User: Two sequences to start from. I'd like to learn what makes a binder better against this target.
Target, the IrrE N-terminal-like domain-containing protein from Gammaproteobacteria (possibly one domain of it): MIYIEGGTKTQRALSKELYYFCSQELAIKKQIDIDLKIQDIENAQAWTDHEGEGKFYIDIEKDLSSDQFITAFCHEMIHVIQHLRDKPISEKEAYQMESGLSEQFKLLNKN
Starting binder, a nanobody, numbered straight along the chain: QVQLQESGGGLVQAGGSLRLSCAASGNISSLGLMGWYRQAPGKEREFVAAIFTLGVTAYADSVKGRFTISRDNAKNTVYLQMNSLKPEDTAVYYCASGLYEYWGQGTQVTVSS

Modelled complex:
Amino acid sequence: MIYIEGGTKTQRALSKELYYFCSQELAIKKQIDIDLKIQDIENAQAWTDHEGEGKFYIDIEKDLSSDQFITAFCHEMIHVIQHLRDKPISEKEAYQMESGLSEQFKLLNKN
Amino acid sequence: QVQLQESGGGLVQAGGSLRLSCAASGNISSLGLMGWYRQAPGKEREFVAAIFTLGVTAYADSVKGRFTISRDNAKNTVYLQMNSLKPEDTAVYYCASGLYEYWGQGTQVTVSS
Repeated sequence: MIYIEGGTKTQRALSKELYYFCSQELAIKKQIDIDLKIQDIENAQAWTDHEGEGKFYIDIEKDLSSDQFITAFCHEMIHVIQHLRDKPISEKEAYQMESGLSEQFKLLNKN
Repeated sequence: QVQLQESGGGLVQAGGSLRLSCAASGNISSLGLMGWYRQAPGKEREFVAAIFTLGVTAYADSVKGRFTISRDNAKNTVYLQMNSLKPEDTAVYYCASGLYEYWGQGTQVTVSS
């Protein structure tokens, strides 16, 4: 489940669509809960924190374009997977995968 | 309950080519993205390439321009075409789906100088 606080109507709609898309591409089978806050944050565009037992907190910067928001969401979902599947946190891998995820999401929505 | 089986590894001279295959079976409707990883002796497993469900690809910088990932959905098979091979490409290559969710058992690639 994804629970969304804050952000524009467009950002909230994108978050729901991105959650379903990423869940399929990343083969998320377990029940997980994501609390997303779209708000002003300092010194970063986004953060992911894992509370344990499939519960995640994500913060994404409110002042982003739609393209930047899509990219940030995909990046943080890579971190969710790293936590969920007991992998070391890797920004290098998140950057390698985020562009492919975001590019495919945009292609899916161009139809 | 997905099974992934790699094939096509072997010994090749530097500058040569190999094509790896990864056949998927079981609950294949839930595979998601597919990818290749590799692990050299004494090193961590590292990302090589991924292909997403609609065909978008991603590559590690070390293999860009030399390796090509492709997917045949009718055969539930992913390929890695490896060209211009270097000794530093020597590793066990693993197929994966859903980003670390399911793994194959690996296939050895050895590139001699």
Where does the binder sit?

Reply: Mostly on helices of the target, where greasy residues (Leu26, Ile78, Ile81, Met97, Leu101, Leu108) lie among charged ones (Glu25, Arg85, Glu93, Glu103). The binder's CDR2, centred on Phe52, covers the Met97 to Leu108 side. Its CDR3 brings Leu99 to Leu26, Ile78 and Ile81, while Glu101 pairs with target Arg85. All of these structures and binding effects are computed; none has been measured.

User: The first candidate combines F52P and L54V in CDR2 with L99D in CDR3. How does it do?

Reply: It underperforms in silico by a wide margin, so the start remains the best design so far. Phe52 and Leu54 had covered target Gln104 together, and Leu99 sat among Leu26, Ile78 and Ile81. The model finds no dependable placement for the edited binder, so there are no new contacts to read. A likely contributor is L99D, which puts a charge where the target is greasy.

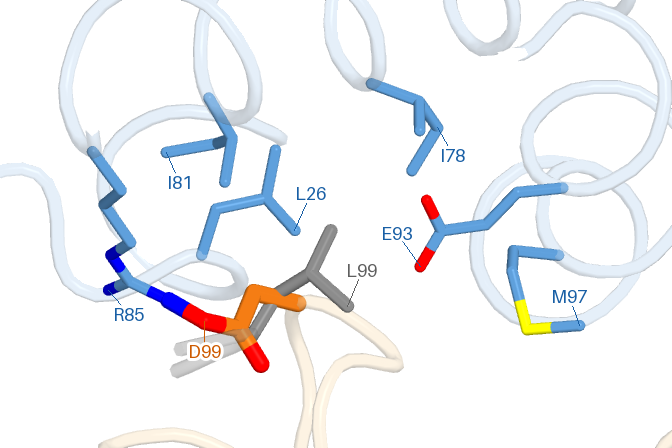
Close-up of L99D, with the old side chain gray, the new one orange and target residues, including Leu26, Ile78 and Ile81, blue. Here and below, any dashes link polar atoms that lie close in one sampled model; the description keeps to bonds found in a majority of the models.

User: What about A58S at the edge of CDR2 with Y100W in CDR3?

Reply: This pair is predicted to boost binding, and both edits carry forward. Tyr100 touched target Ile81, Lys87 and Glu93, with a hydrogen bond to Glu93. Trp100 gives up that bond but adds Ile78 and Gln82 to its packing. Residue 58 makes only slight contact either way. The larger aromatic surface probably helps, though the two edits were not separated.

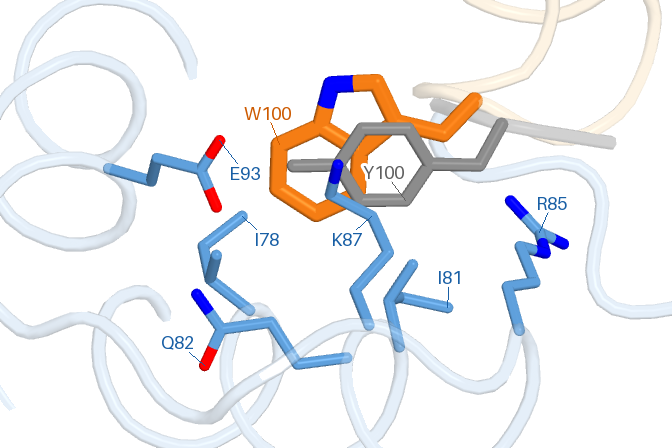
Close-up of Y100W beside target Ile78, Ile81, Gln82, Lys87 and Glu93.

User: Now F52R in CDR2 and E101I in CDR3.

Reply: Binding is predicted to diminish greatly, and the best design so far stands. Phe52 had packed against target Glu25, Met97, Gly100, Leu101 and Gln104, and Glu101 had held a salt bridge with Arg85. No reliable pose emerges for the new pair. Both edits look mismatched: one sets a charge in a largely greasy contact, and the other removes the partner of Arg85.

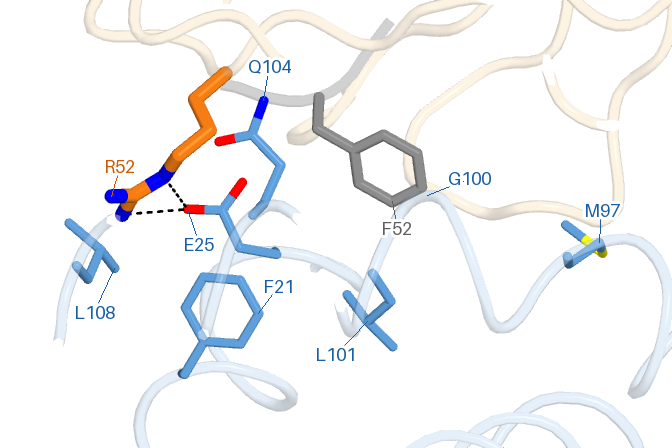
Close-up of F52R near target Glu25, Met97, Leu101 and Gln104.

User: Next, three CDR2 edits together: F52M, T53H and V56S.

Reply: That candidate falls far behind the best design so far, which is kept. Met52 loses Phe52's contacts with target Gly100 and Gln104. His53 keeps a backbone hydrogen bond to Glu25 but not Thr53's additional one. Ser56 gains hydrogen bonds to Glu25, yet no longer packs on Gly100 or Glu103. The whole binder also shifts, perhaps because less greasy surface holds it in place.

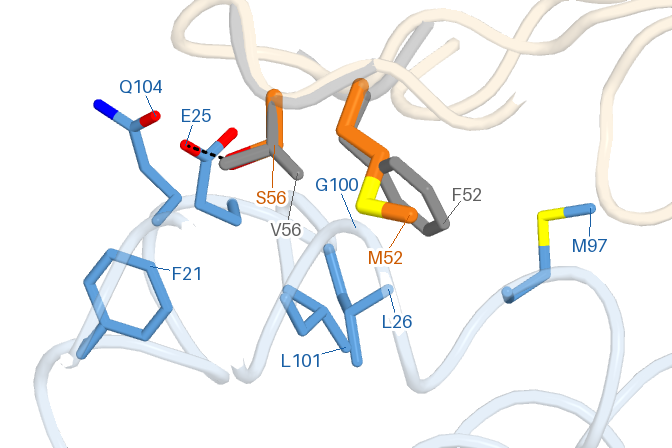
Close-up of F52M and V56S near target Glu25, Met97, Gly100, Leu101 and Gln104, with the old binder laid onto the new pose.

User: Suppose L54Q, L99W and E101Q are combined.

Reply: In silico it underperforms badly, and nothing is carried forward. Gln54 keeps Leu54's contacts with target Gln104 and Leu108. Trp99 still packs on Leu26, Ile78, Ile81 and Met97, but its backbone hydrogen bond to Arg85 is gone. Gln101 replaces the salt bridge to Arg85 with a hydrogen bond. Losing that charge pairing may contribute, but the three edits can't be ranked.

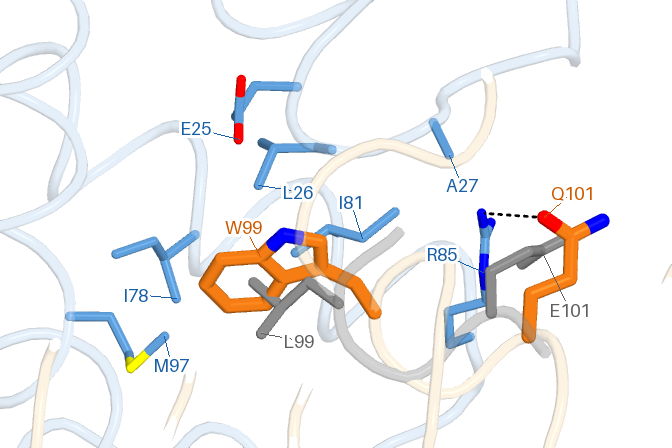
Close-up of L99W and E101Q near target Leu26, Ile78, Ile81, Arg85 and Met97.

User: How about S30P in CDR1, L54N in CDR2 and G98A in CDR3?

Reply: A large predicted loss, so the best design so far is unchanged. Ser30 had hydrogen bonds to target Lys29, and Pro30 has none. Asn54 keeps packing on Gln104 but drops Leu108 and the backbone hydrogen bond. Ala98 retains its backbone bond to Arg85 and adds packing on Leu26 and Ala27. The smaller, more polar Asn54 plausibly suits Leu108 less well, though it can't be blamed alone.

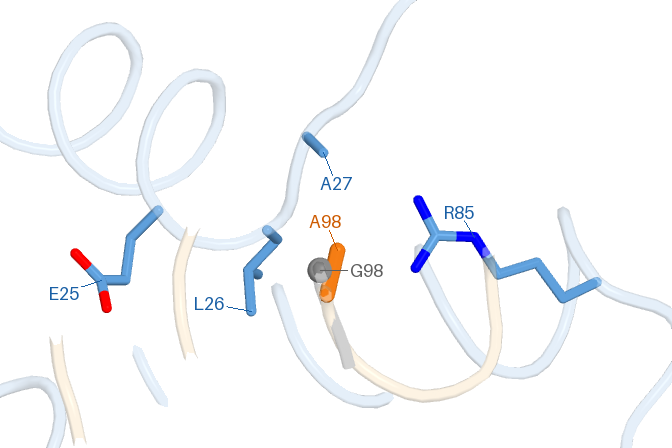
Close-up of G98A near target Leu26, Ala27 and Arg85.

User: Then G32V in CDR1, with L54F and S58T in CDR2?

Reply: The candidate is predicted to diminish binding, and the best design so far holds. Phe54 reproduces Leu54's contacts with target Gln104 and Leu108, and Thr58 gains a hydrogen bond to the backbone of Gln96. Val32 still makes only light contact. Elsewhere, Ser30 loses its hydrogen bonds to Lys29, and Leu33 loses Met97. Which edit is responsible, the contacts don't say.

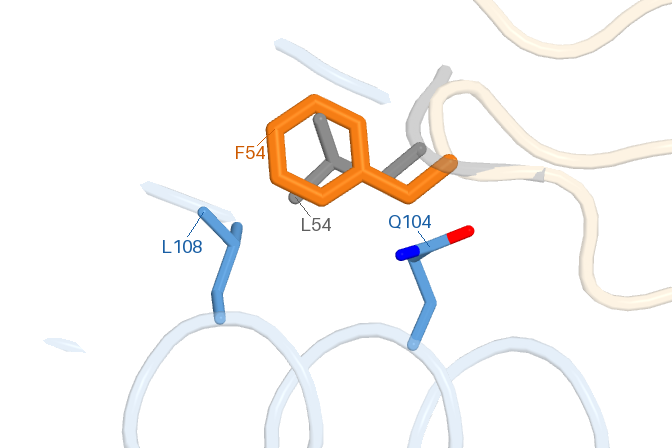
Close-up of L54F beside target Gln104 and Leu108.

User: Try T53I in CDR2 with L99F in CDR3.

Reply: It performs about level with the best design so far, which is therefore retained. Ile53 swaps Thr53's additional hydrogen bond to target Glu25 for packing on Gln24. Phe99 keeps Leu26, Ile81 and the backbone bond to Arg85, gains Glu93, and loses Ile78 and Met97. The gains and losses seem to offset each other.

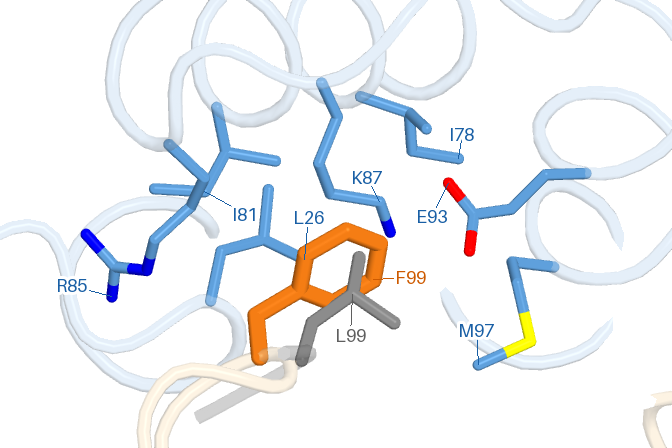
Close-up of L99F among target Leu26, Ile78, Ile81, Glu93 and Met97.

User: And G32R in CDR1 with T53K in CDR2?

Reply: Worse than the best design so far, according to the predictions, so neither edit is kept. Arg32 now packs on target Gln24 and Glu25. Lys53 keeps only a backbone hydrogen bond to Glu25, and no salt bridge appears despite the opposite charges. The added positive charge seems not to repay the contacts lost, including those from Ser30 to Lys29.

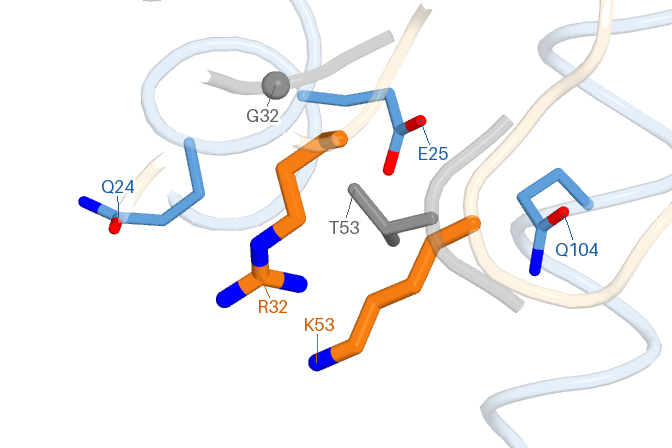
Close-up of T53K and G32R near target Gln24 and Glu25.

User: Take T53I and L99F again, this time with L54Y.

Reply: This candidate outperforms the best design so far in silico, and all three edits carry forward. Ile53 again packs on target Gln24 and Glu25, and Phe99 now reaches Leu26, Ile78, Ile81, Glu93 and Met97. Tyr54 keeps Leu54's listed contacts with Gln104 and Leu108. Since T53I and L99F without it came out level, the gain points to L54Y. A ring that is both aromatic and polar may suit that mixed pair.

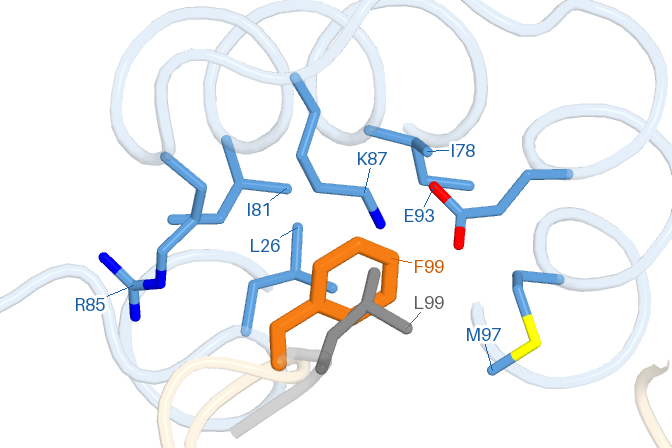
Close-up of L99F among target Leu26, Ile78, Ile81, Glu93 and Met97.

User: From there, L33W in CDR1, I53M in CDR2 and E101D in CDR3.

Reply: Together they are predicted to boost binding, and this becomes the best design so far. Trp33 packs on target Met97 but loses Leu33's backbone hydrogen bond with Glu25. Met53 matches Ile53's contacts with Gln24 and Glu25. Asp101 still packs on Arg85, without the salt bridges Glu101 made to Lys29 and Arg85. Broad aromatic surface against Met97 may help, but the edits were never tested apart.

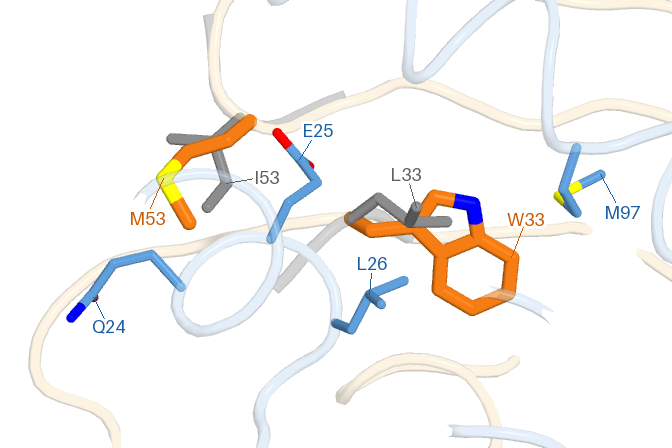
Close-up of I53M and L33W near target Gln24, Glu25 and Met97.

User: What do G98A and W100Y do in CDR3?

Reply: They cost a great deal in the predictions, and the best design so far stays. Ala98 keeps the backbone hydrogen bond to target Arg85. Tyr100 regains a hydrogen bond to Glu93 but gives up packing on Ile78, Ile81, Gln82 and Met97. That fits the earlier candidate with Trp100: one polar contact probably doesn't replace so much aromatic packing. Any share due to G98A is unknown.

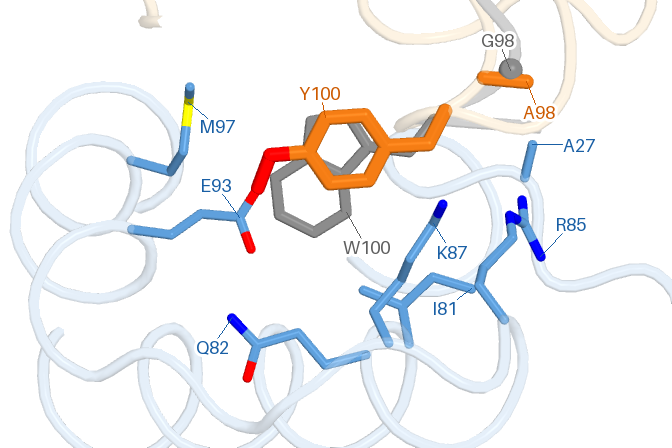
Close-up of W100Y and G98A near target Ile81, Gln82, Arg85, Lys87 and Glu93.

User: S58R in CDR2 with G98S in CDR3?

Reply: Far weaker than the best design so far, by prediction, so both are dropped. Arg58 looks productive, with a salt bridge to target Glu103 and hydrogen bonds to Ser99. Ser98, however, loses the backbone hydrogen bond to Arg85, as does neighbouring Phe99, and Trp100 leaves Ile81 and Gln82. New polar contacts at the edge apparently don't offset losses in CDR3.

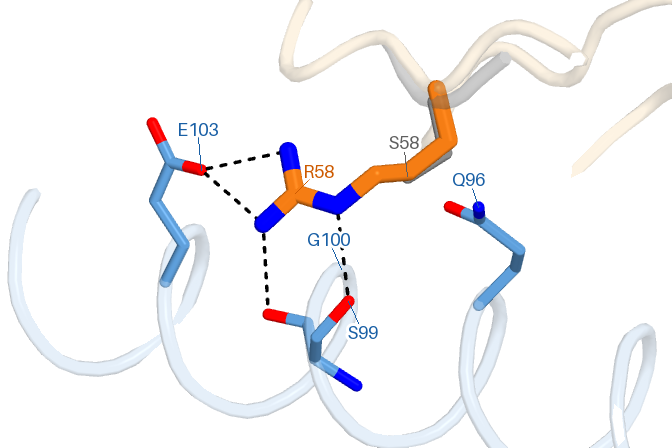
Close-up of S58R near target Gln96, Ser99, Gly100 and Glu103.

User: Consider two serines: G32S in CDR1 and G55S in CDR2.

Reply: The pair underperforms in silico, leaving the best design so far in place. Gly55 had a backbone hydrogen bond to target Gln104, and Ser55 has no steady contact. Ser32 only grazes Glu25. The lost bond is a reasonable suspect, though G32S came along with it.

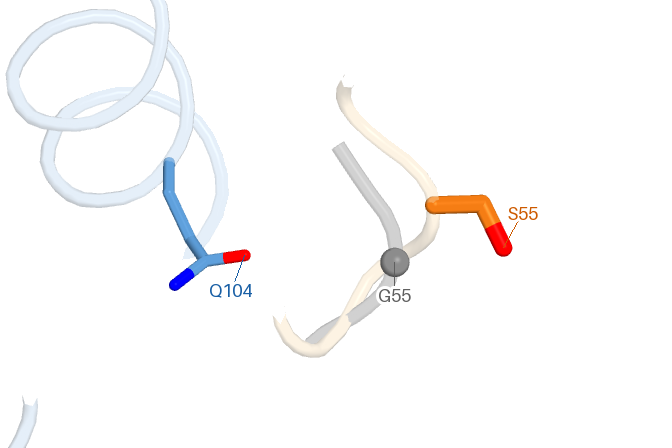
Close-up of G55S near target Gln104.

User: Now A50P, G55L and S58G, all in CDR2.

Reply: Predicted binding drops sharply, and the best design so far is kept. Leu55 trades the backbone hydrogen bond to target Gln104 for packing on Glu103, Gln104 and Leu107. Pro50 touches Gln96 only lightly, and Gly58 gains a backbone bond to it. The binder shifts, and Met53 loses its contacts with Glu25. The added greasy bulk of Leu55 may not fit the original pose, but this is one possibility among three edits.

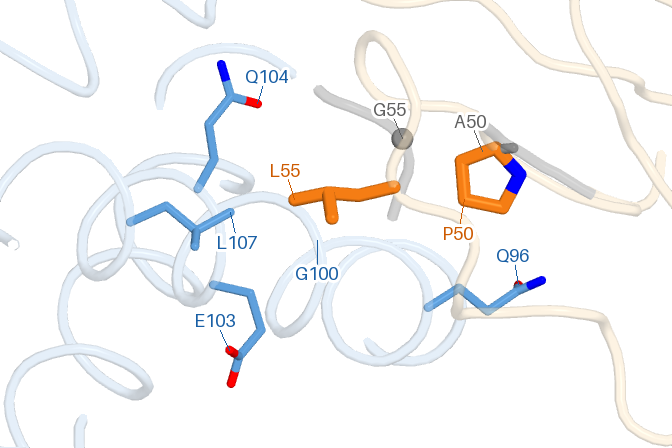
Close-up of G55L and A50P near target Gln96, Glu103, Gln104 and Leu107, with the old binder laid onto the new pose.

User: M53R in CDR2, with G98E and F99Y in CDR3?

Reply: Binding is predicted to diminish, so none of these is adopted. Arg53 forms a salt bridge with target Glu25 and Glu98 forms one with Lys29. But Tyr99 loses Phe99's packing on Ile78 and Met97, turning to Glu25 instead. The extra hydroxyl probably suits that greasy patch less well, and the new charge pairs don't make up the difference.

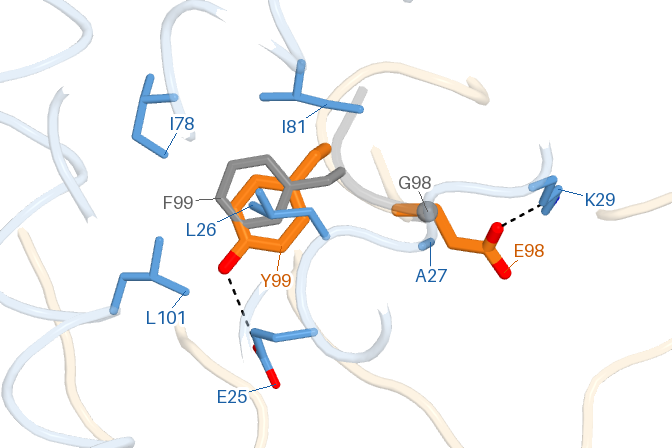
Close-up of F99Y and G98E near target Glu25, Leu26, Ala27, Lys29 and Ile78.

User: And three in CDR3: G98D, D101Q and Y102R?

Reply: No real change is predicted, and the best design so far remains. Asp98 keeps the backbone hydrogen bond to target Arg85 and packs on Ala27. Gln101 adds a hydrogen bond to Arg85, while Arg102 loses Tyr102's light touch on Lys29. The trio seems tolerated, perhaps because the main greasy contacts survive.

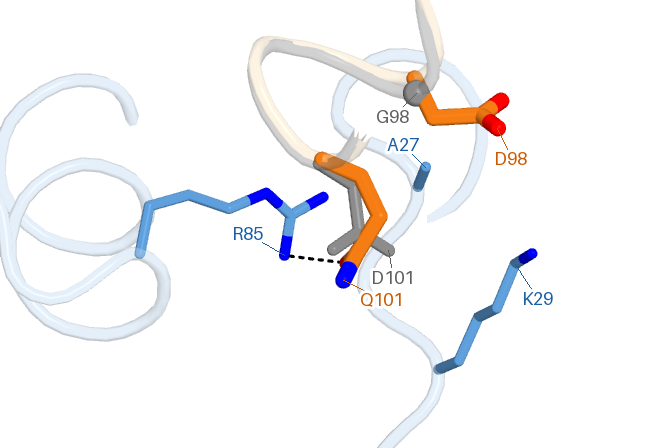
Close-up of G98D and D101Q near target Ala27, Lys29 and Arg85.

User: F52W in CDR2 with F99P in CDR3?

Reply: This one trails the best design so far by a large margin and is set aside. Trp52 touches more of the target than Phe52 did, adding Leu26, Met97 and Gln104. Pro99 keeps Leu26, Met97 and the backbone bond to Arg85 but loses Ile78, and Met53 loses Glu25. Replacing an aromatic ring with the smaller proline may hurt, though F52W could matter too.

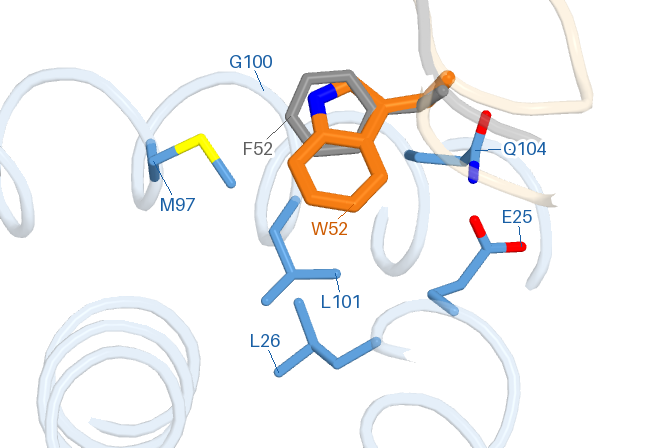
Close-up of F52W near target Glu25, Leu26, Met97, Gly100, Leu101 and Gln104.

User: Which design stands at the end, and how does it compare with the start?

Reply: The one that brought in L33W, I53M and E101D. Relative to the start it carries L33W, T53M, L54Y, A58S, L99F, Y100W and E101D, and its predicted binding is far better.
Final binder: QVQLQESGGGLVQAGGSLRLSCAASGNISSLGWMGWYRQAPGKEREFVAAIFMYGVTSYADSVKGRFTISRDNAKNTVYLQMNSLKPEDTAVYYCASGFWDYWGQGTQVTVSS

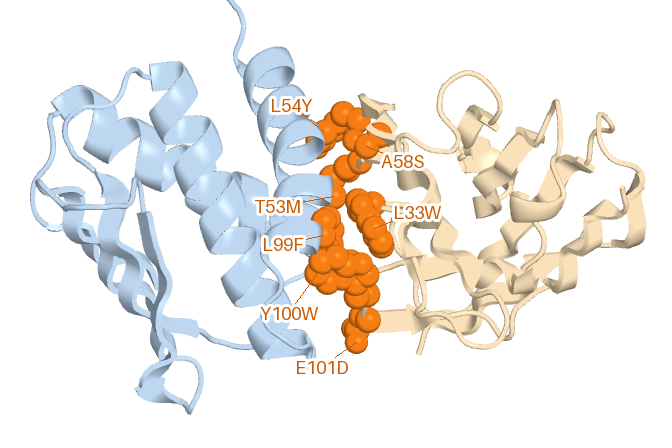
The whole final complex, target pale blue and binder pale orange, with the side chains that differ from the start as orange spheres.

User: So what does this target want from a binder?

Reply: The predictions favor a broad aromatic and greasy surface, anchored by a few backbone hydrogen bonds. In CDR3, position 100 wants Trp, across target Ile78, Ile81 and Gln82; both comparisons with Tyr agree, though each included another edit. Position 99 wants a greasy side chain, with Phe or Leu serving well against Leu26 and its neighbours. Candidates with Asp, Trp, Tyr or Pro there all lost ground, always in company.

In CDR2, keep Phe52: Pro, Arg, Met and Trp each appeared only in candidates that fell far behind. Tyr54 has the clearest support, facing Gln104 and Leu108. Position 53 accepts Thr, Ile or Met, whereas candidates with His, Lys or Arg did worse. Gly55 is best left alone, since both replacements cost its backbone bond to Gln104 and came with losses. In CDR1, Trp33 against Met97 is promising but unseparated.

Beside Arg85, position 101 works as Glu, Asp or Gln in some settings, while Ile appeared only in a failed pair. Position 98 is uncertain: Asp was tolerated, but candidates with Ala, Ser or Glu lost. Above all, avoid trading greasy contact for new charges at the rim; salt bridges gained that way never coincided with a predicted improvement.